The target is the thiol:disulfide interchange protein DsbD from Pseudomonadota.

Target sequence: MTQQTLDVTGLKCPLPILRAKKALAALETGDELTVLATDAGAPDDFAAFCKQTGHALLASETLDGGVFKLVLKHK

Starting antibody Fv, numbered sequentially along each chain: VH: QVQLVQSGAEVKKPGASVKVSCKAFGYTFTDDAIHWVRQAPGQGLEWVGWIIPDIGFTKYAQKFQGRVTMTRDTSISTAYMELSRLRSDDTAVYYCARDVEPDYYSQKLVWGQGTMVTVSS VL: DIQMTQSPSSVSASVGDRVTIACRASQDISNYLNWYQQRPGKAPQLLIYAASNLDSGVPSRFSGSGSGTDFTLTINSLQPEDFATYYCQQLFKSPFTFGGGTKLEIK

Modelled complex:
Amino acid sequence: MTQQTLDVTGLKCPLPILRAKKALAALETGDELTVLATDAGAPDDFAAFCKQTGHALLASETLDGGVFKLVLKHK
Amino acid sequence: QVQLVQSGAEVKKPGASVKVSCKAFGYTFTDDAIHWVRQAPGQGLEWVGWIIPDIGFTKYAQKFQGRVTMTRDTSISTAYMELSRLRSDDTAVYYCARDVEPDYYSQKLVWGQGTMVTVSS
Amino acid sequence: DIQMTQSPSSVSASVGDRVTIACRASQDISNYLNWYQQRPGKAPQLLIYAASNLDSGVPSRFSGSGSGTDFTLTINSLQPEDFATYYCQQLFKSPFTFGGGTKLEIK
């Protein structure tokens, strides 16, 4: 099981989703991707992304400094 | 260089549906999002939504939620926008646009030629 | 939704003039703003991205400035091909709304 972090802070929709898609393509079932984002829509976008793709959204947090931390699990 | 070619003009009656196509050329279709934007005659531009073709992930403006469906066929590098329950105020030119990243932190739109959809009784 | 307000809605000018077009966002959008030119019967064409970056191939007489809520497109020394409609668009948050447009007409 692989755990990877993707920093997409400073990027705006749809770029965080596009980058996460590319990162997940390099992972396998059960691997985890942690996404760090600052786009205001990121929590909702990643929830919808996981619902549409079948990846799991394990966590969605707001960290200090307005950074969102989203933990995805590859389907 | 022309990268997006859209289907031809459509005339529809109120209550019908329309499906506009947008075929991509000269780049890897699955790498970039496609936006849809419309423009009523003599009016400004209105964002309808976007799709990520590789995975079919979509986002729509709330105004169109429930009436618009964006799809794609990656085997022919083509995106589609279908708008249902048409009314006269849906008369517009509908554009598709490729979301291109000129650098890591920026994005810009590169537009198709537009498709005129006329809704009249 | 973020409202984008453009002013003026139209302007008449002569070749050689300097024109300034304003765009105001209803909330802070940082520098996530693009400017487009649309000639009659044509699709919009990108001029400026991220508030101030000139797109490749766009003449240097075009410039953009601003951040936050107030943005400006400036055209120095107007040319005949510049008579068109200009739009701003915010790319901060969906729906990615446009300004109402500014029609630049020859005097």
């Amino acid at each position: 099981m692989t755990q990877q972090t993707l920093d997409v802070t400073g990027l705006k929709c749809p770029l965080p989703i596009l980058r996460a898609k590319k990162a997940l393509a390099a992972l396998e079932t059960g691997d985890e991707l942690t996404v760090l984002a600052t786009d205001a829509g990121a929590p909702d976008d990643f929830a919808a992304f996981c619902k549409q793709t079948g990846h799991a959204l394990l966590a969605s947090e707001t960290l200090d400094g307005g950074v969102f931390k989203l933990v995805l699990k590859h389907k | 260089q022309v990268q997006l070619v859209q289907s031809g003009a459509e005339v529809k009656k109120p209550g019908a549906s329309v499906k506009v196509s947008c075929k991509a050329f000269g780049y890897t279709f699955t790498d970039d999002a496609i936006h849809w934007v419309r423009q009523a005659p003599g009016q400004g531009l209105e964002w309808v939504g976007w799709i990520i073709p590789d995975i079919g992930f979509t986002k729509y403006a709330q105004k169109f939620q429930g009436r618009v469906t964006m799809t794609r066929d990656t085997s022919i590098s083509t995106a589609y926008m279908e708008l249902s329950r048409l009314r006269s105020d849906d008369t517009a030119v509908y554009y598709c646009a490729r979301d291109v990243e000129p650098d890591y932190y920026s994005q810009k739109l590169v537009w198709g030629q537009g498709t005129m959809v006329t809704v009249s009784s | 939704d973020i409202q984008m307000t453009q002013s003026p809605s139209s302007v008449s000018a002569s070749v050689g003039d300097r024109v300034t077009i304003a765009c105001r966002a209803s909330q802070d959008i940082s520098n996530y703003l693009n400017w487009y030119q649309q000639r009659p019967g044509k699709a919009p064409q990108l001029l400026i991205y991220a508030a101030s970056n000139l797109d490749s191939g766009v003449p240097s007489r075009f410039s953009g400035s601003g951040s936050g809520t107030d943005f400006t497109l400036t055209i120095n020394s107007l040319q005949p091909e510049d008579f068109a409609t200009y739009y701003c668009q915010q790319l901060f948050k969906s729906p990615f709304t446009f300004g109402g447009g500014t029609k630049l007409e020859i005097k």

Every structure and outcome here comes from computational prediction, with nothing measured at the bench.

Round 1 swaps heavy-chain I55->Y in CDR-H2, and computed binding drops sharply. The isoleucine nestles against the target's K21, F49 and T53, whereas the tyrosine variant cannot be placed reliably. Its ring may be too bulky for this helical patch.

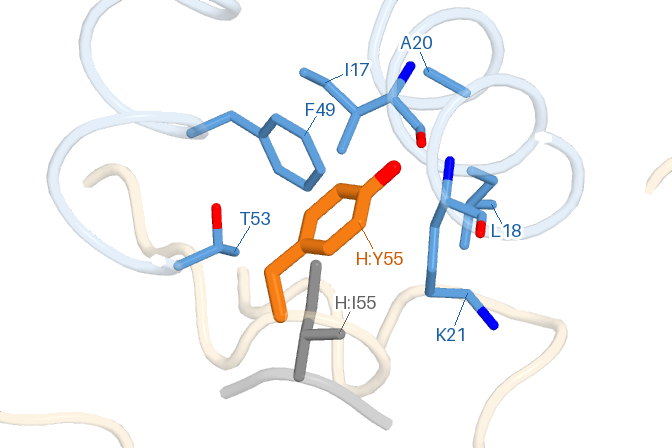
Heavy-chain I55->Y overlaid on the earlier pose, with the old side chain gray, the new one orange, and target residues including K21, F49 and T53 blue. Only one of the repeated predictions is pictured each time, with dashes for its possible hydrogen bonds; the text follows the consensus of the predictions, so the two can differ.

Round 2 tries heavy-chain I55->L, and predicted binding is essentially unchanged. Leucine keeps the target's K21 and F49 but misses T53, while heavy-chain I52 trades target K21 for P14. A similarly sized aliphatic side chain seems acceptable, but the starting design remains the incumbent.

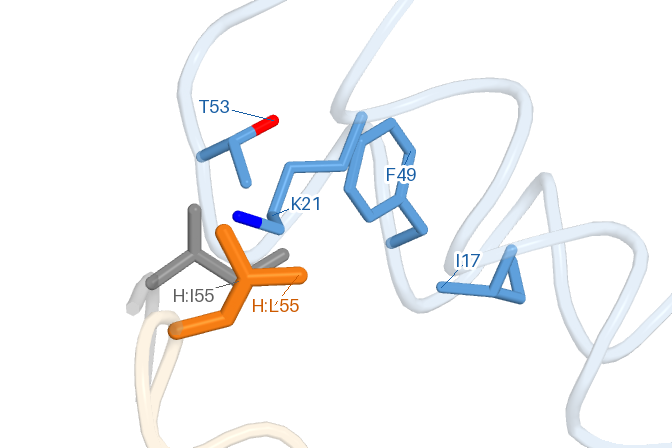
Heavy-chain I55->L beside target I17, K21, F49 and T53.

In round 3, light-chain F96->Y in CDR-L3 has a neutral predicted effect. The ring still rests on the target's C13 and adds a hydrogen bond to its backbone. That bond may only repay the cost of taking a hydroxyl out of water, and the swap is dropped.

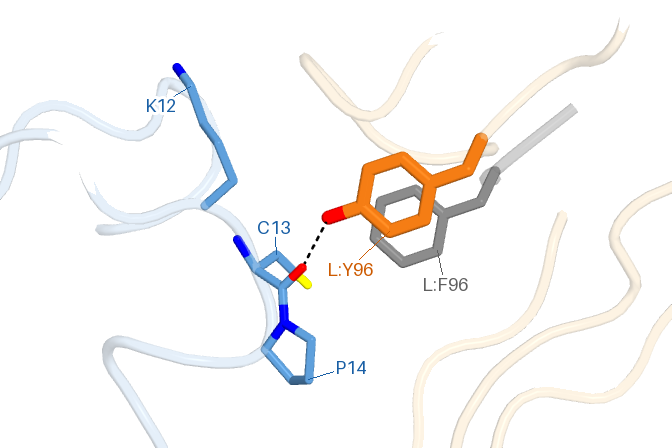
Light-chain F96->Y with target K12, C13 and P14.

Round 4 makes heavy-chain E101->F in CDR-H3, which underperforms in silico. Glutamate touches the target's L15 and forms a salt bridge with R19. The variant's pose is uncertain, but phenylalanine offers arginine neither a charge nor a conventional hydrogen bond, a plausible reason for the loss.

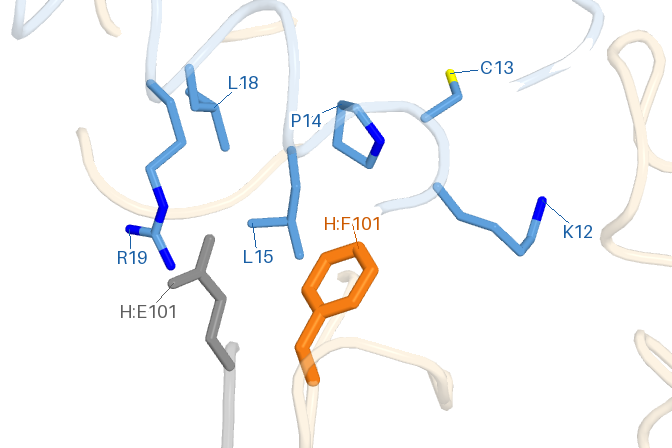
Heavy-chain E101->F near target L15, L18 and R19.

With heavy-chain D54->E in CDR-H2, round 5 is predicted to bind worse. Aspartate lies against the target's K21 in a salt bridge, and no dependable pose emerges with glutamate. Since the charge is preserved, side-chain length probably matters.

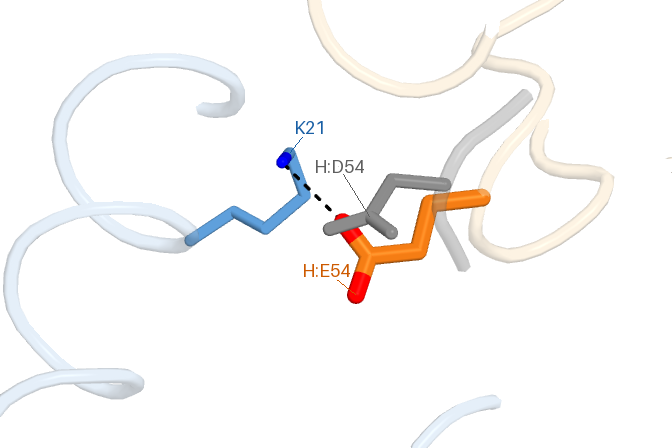
Heavy-chain D54->E next to target K21.

Round 6 brings heavy-chain G56->T in the same loop, and computed binding goes down. Glycine only grazes the target's Q52, and the variant has no trustworthy pose, so contacts explain little. The loop may need a backbone shape that glycine adopts more easily.

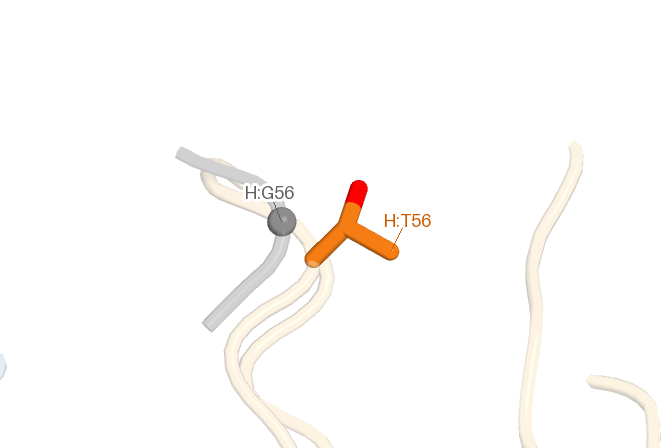
Heavy-chain G56->T, with no target residue near enough to draw.

Round 7 tests heavy-chain E101->Q, which outperforms the incumbent in silico. Contact with the target's L15 and the R19 salt bridge give way to a hydrogen bond with the C13 backbone. Among other shifts, the light-chain L91 backbone bonds to target K12, and heavy-chain Y104 loses its bond to the target's D7 backbone. Given the phenylalanine result, position 101 seems to need polarity more than charge. The swap is kept.

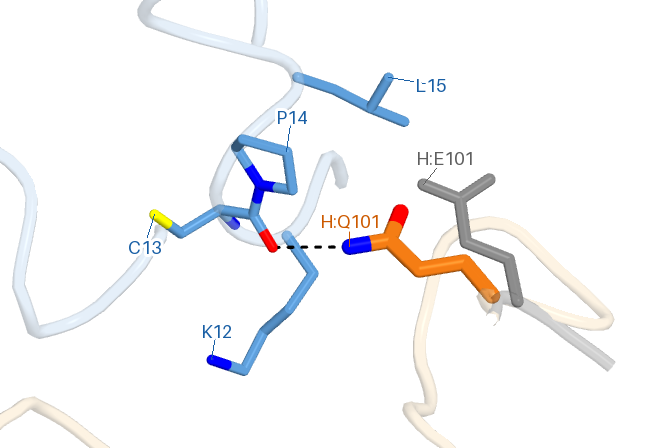
Heavy-chain E101->Q with target K12, C13, P14 and L15, the old binder overlaid on the new pose.

In round 8, heavy-chain F57->L in CDR-H2 makes predicted binding much stronger. Both side chains meet the target's A48, F49 and Q52, but leucine leaves D45 alone. Nearby, heavy-chain D54 regains close contact with target K21, and heavy-chain I55 gains target T53 and a hydrogen bond from its own backbone to Q52. Some hydrogen bonds disappear, including those gained in round 7. The smaller side chain may let the loop settle better against the helices, and this design becomes the incumbent.

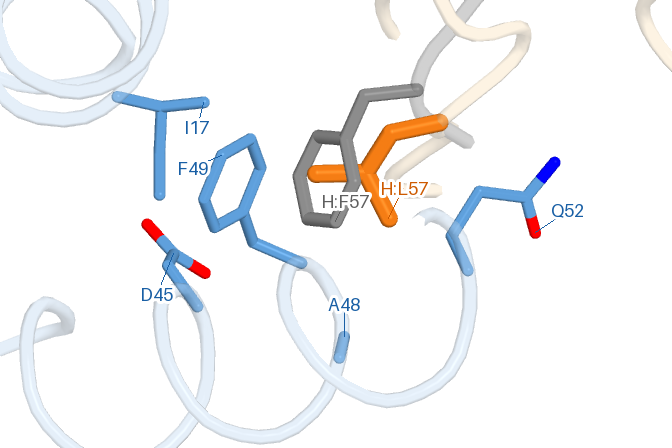
Heavy-chain F57->L among target I17, D45, A48, F49 and Q52.

Round 9 swaps heavy-chain Y104->S in CDR-H3, and the predicted effect is strongly negative. Tyrosine leans on the target's L11 and R19, while serine hardly reaches G10 and L11. The hydrogen bond that heavy-chain Q101 makes to target R19 in the incumbent also goes, suggesting that the ring supports neighboring contacts too.

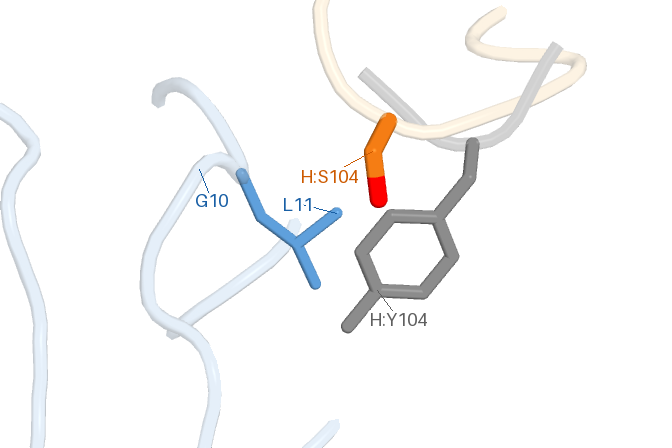
Heavy-chain Y104->S near target G10 and L11, with the old binder laid over the new pose.

Next door, round 10 makes heavy-chain Y105->T, and computed binding falls steeply. Tyrosine covers the target's G10 and L11, but threonine merely brushes G10, and heavy-chain W50 loses target P14. Glycine leaves the target's backbone exposed, a surface that probably suits a broad, flat ring.

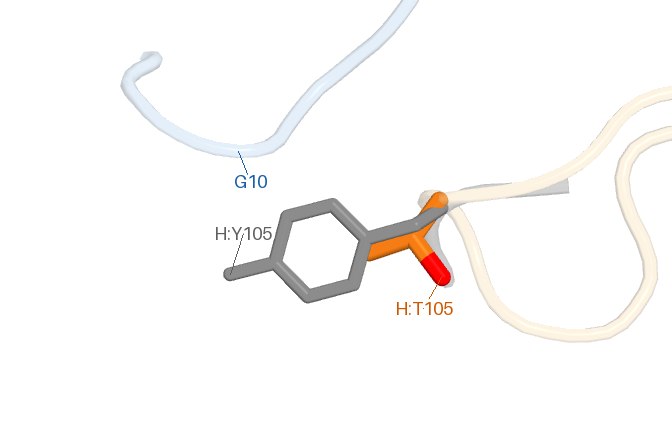
Heavy-chain Y105->T by target G10, with the old binder superimposed on the new pose.

Round 11 tries heavy-chain Y104->M, which is predicted to bind far worse. Methionine contacts the target's G10 instead of L11 and R19, and heavy-chain Q101 switches its hydrogen bonding from target R19 to the K12 and C13 backbone. With serine also faring poorly, it appears that neither a hydroxyl nor a flexible hydrophobic chain can stand in for tyrosine.

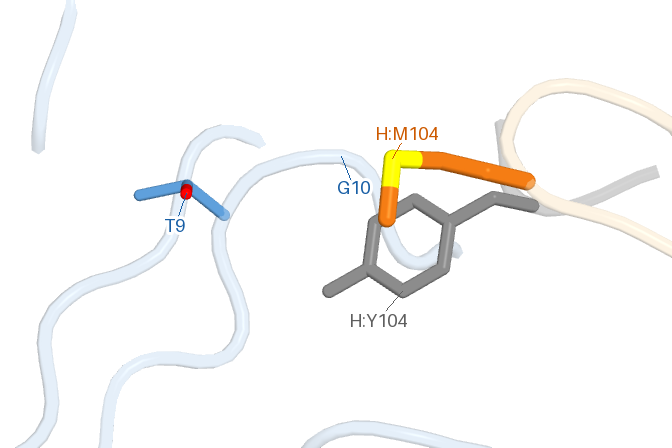
Heavy-chain Y104->M with target T9 and G10, the old binder overlaid on the new pose.

For round 12, the swap is light-chain K93->E in CDR-L3, and computed binding goes up. Either residue only skims the target's A40, so contacts do not account for the gain. A longer-range electrostatic effect is possible. The glutamate is carried forward.

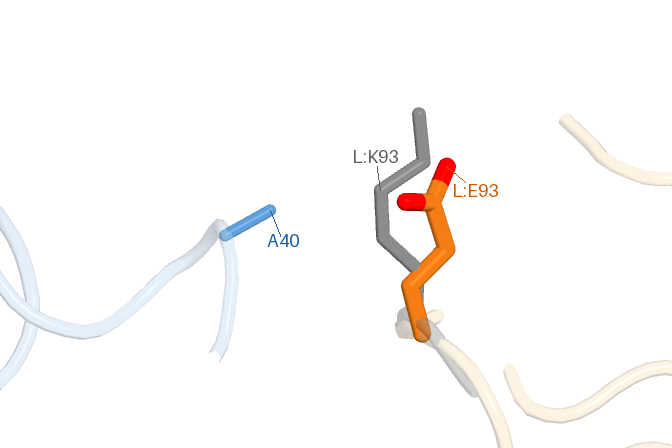
Light-chain K93->E beside target A40.

Round 13 introduces light-chain L91->Y in the same loop, and the predicted effect is positive. Leucine scarcely reaches the target's K12, whereas tyrosine sits against it. That lysine also gains contact with heavy-chain Q107 and a hydrogen bond to the light-chain F92 backbone. The ring likely helps enclose its long side chain, and the swap joins the incumbent.

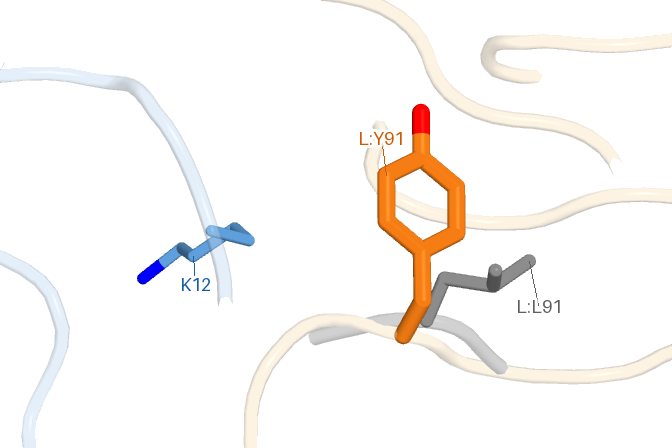
Light-chain L91->Y alongside target K12.

In round 14, heavy-chain Y105->A leaves predicted binding much weaker. Tyrosine's coverage of the target's G10 and L11 shrinks to a faint touch on L11. Heavy-chain Q101 also loses its bond to target R19, and heavy-chain Q107 its contact with target K12. As with threonine, a small side chain seems unable to span this surface.

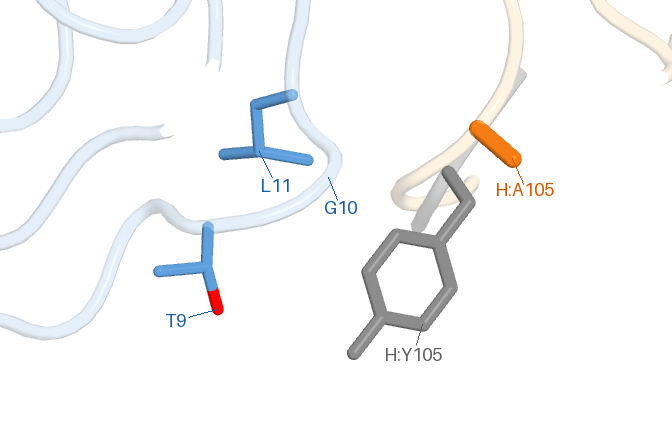
Heavy-chain Y105->A near target T9, G10 and L11.

Round 15 makes heavy-chain Q101->F, which underperforms the incumbent in silico. Phenylalanine keeps the target's L15 and adds L18, but gives up the hydrogen bond to R19. Echoing round 4, hydrophobic surface apparently fails to make up for a polar group here.

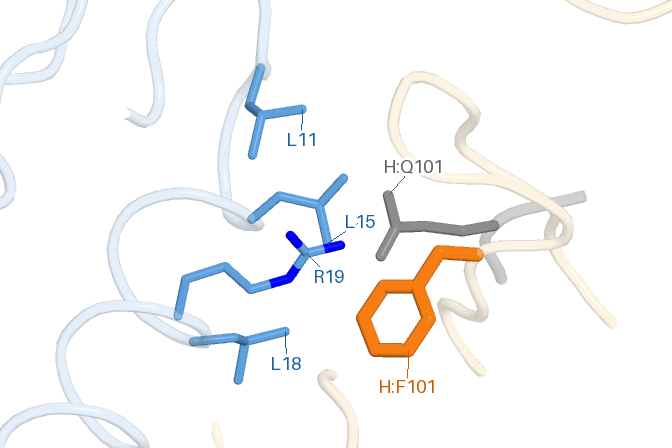
Heavy-chain Q101->F among target L11, L15, L18 and R19.

Round 16 reverses an earlier swap with heavy-chain L57->F, and computed binding goes down a long way. The ring retains the target's A48 and Q52 and picks up I17 and D45, but loses F49. Phenylalanine did reach F49 before round 8 and still trailed leucine, so that loss cannot be the whole story. Both comparisons put the ring against the charged D45, which may be a poor fit.

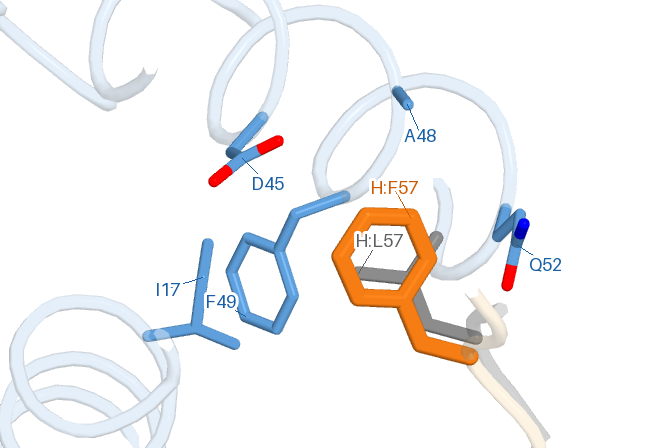
Heavy-chain L57->F with target I17, D45, A48, F49 and Q52.

The best design overall is the incumbent from round 13, carrying heavy-chain F57->L and E101->Q with light-chain L91->Y and K93->E. It is predicted to bind far better than the start, and its interface is modelled with confidence.

Final sequence: VH: QVQLVQSGAEVKKPGASVKVSCKAFGYTFTDDAIHWVRQAPGQGLEWVGWIIPDIGLTKYAQKFQGRVTMTRDTSISTAYMELSRLRSDDTAVYYCARDVQPDYYSQKLVWGQGTMVTVSS VL: DIQMTQSPSSVSASVGDRVTIACRASQDISNYLNWYQQRPGKAPQLLIYAASNLDSGVPSRFSGSGSGTDFTLTINSLQPEDFATYYCQQYFESPFTFGGGTKLEIK

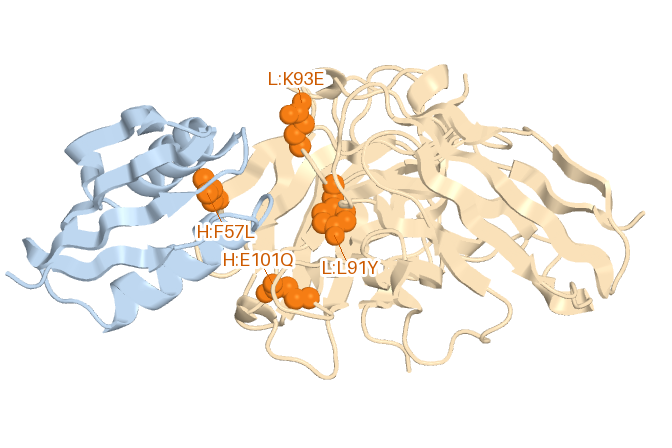
The whole final complex, with the target pale blue, the binder pale orange and the side chains that differ from the start as orange spheres.

The predictions favor a binder that surrounds the target's G10 to P14 loop with aromatic rings. Heavy-chain Y104 and Y105 cover target G10, L11 and nearby R19, light-chain Y32, Y91 and F92 gather around target K12, and heavy-chain W50 and light-chain F96 meet target C13. Neutral polar side chains complete the patch, with heavy-chain Q101 bonding to target R19 and heavy-chain Q107 to the target's C13 backbone. Glutamate is preferred over lysine at light-chain 93, for unclear reasons.

Against the target's helices around F49, the predictions favor medium-sized aliphatic residues: isoleucine or leucine at heavy-chain 55, and leucine at 57. Salt bridges flank them, from heavy-chain D54 to target K21 and from heavy-chain K59 to target D45. The changes they argue against all lie in the heavy chain: aromatic rings at 55, 57 or 101, a longer acid at 54, threonine in place of G56, and giving up either tyrosine at 104 or 105.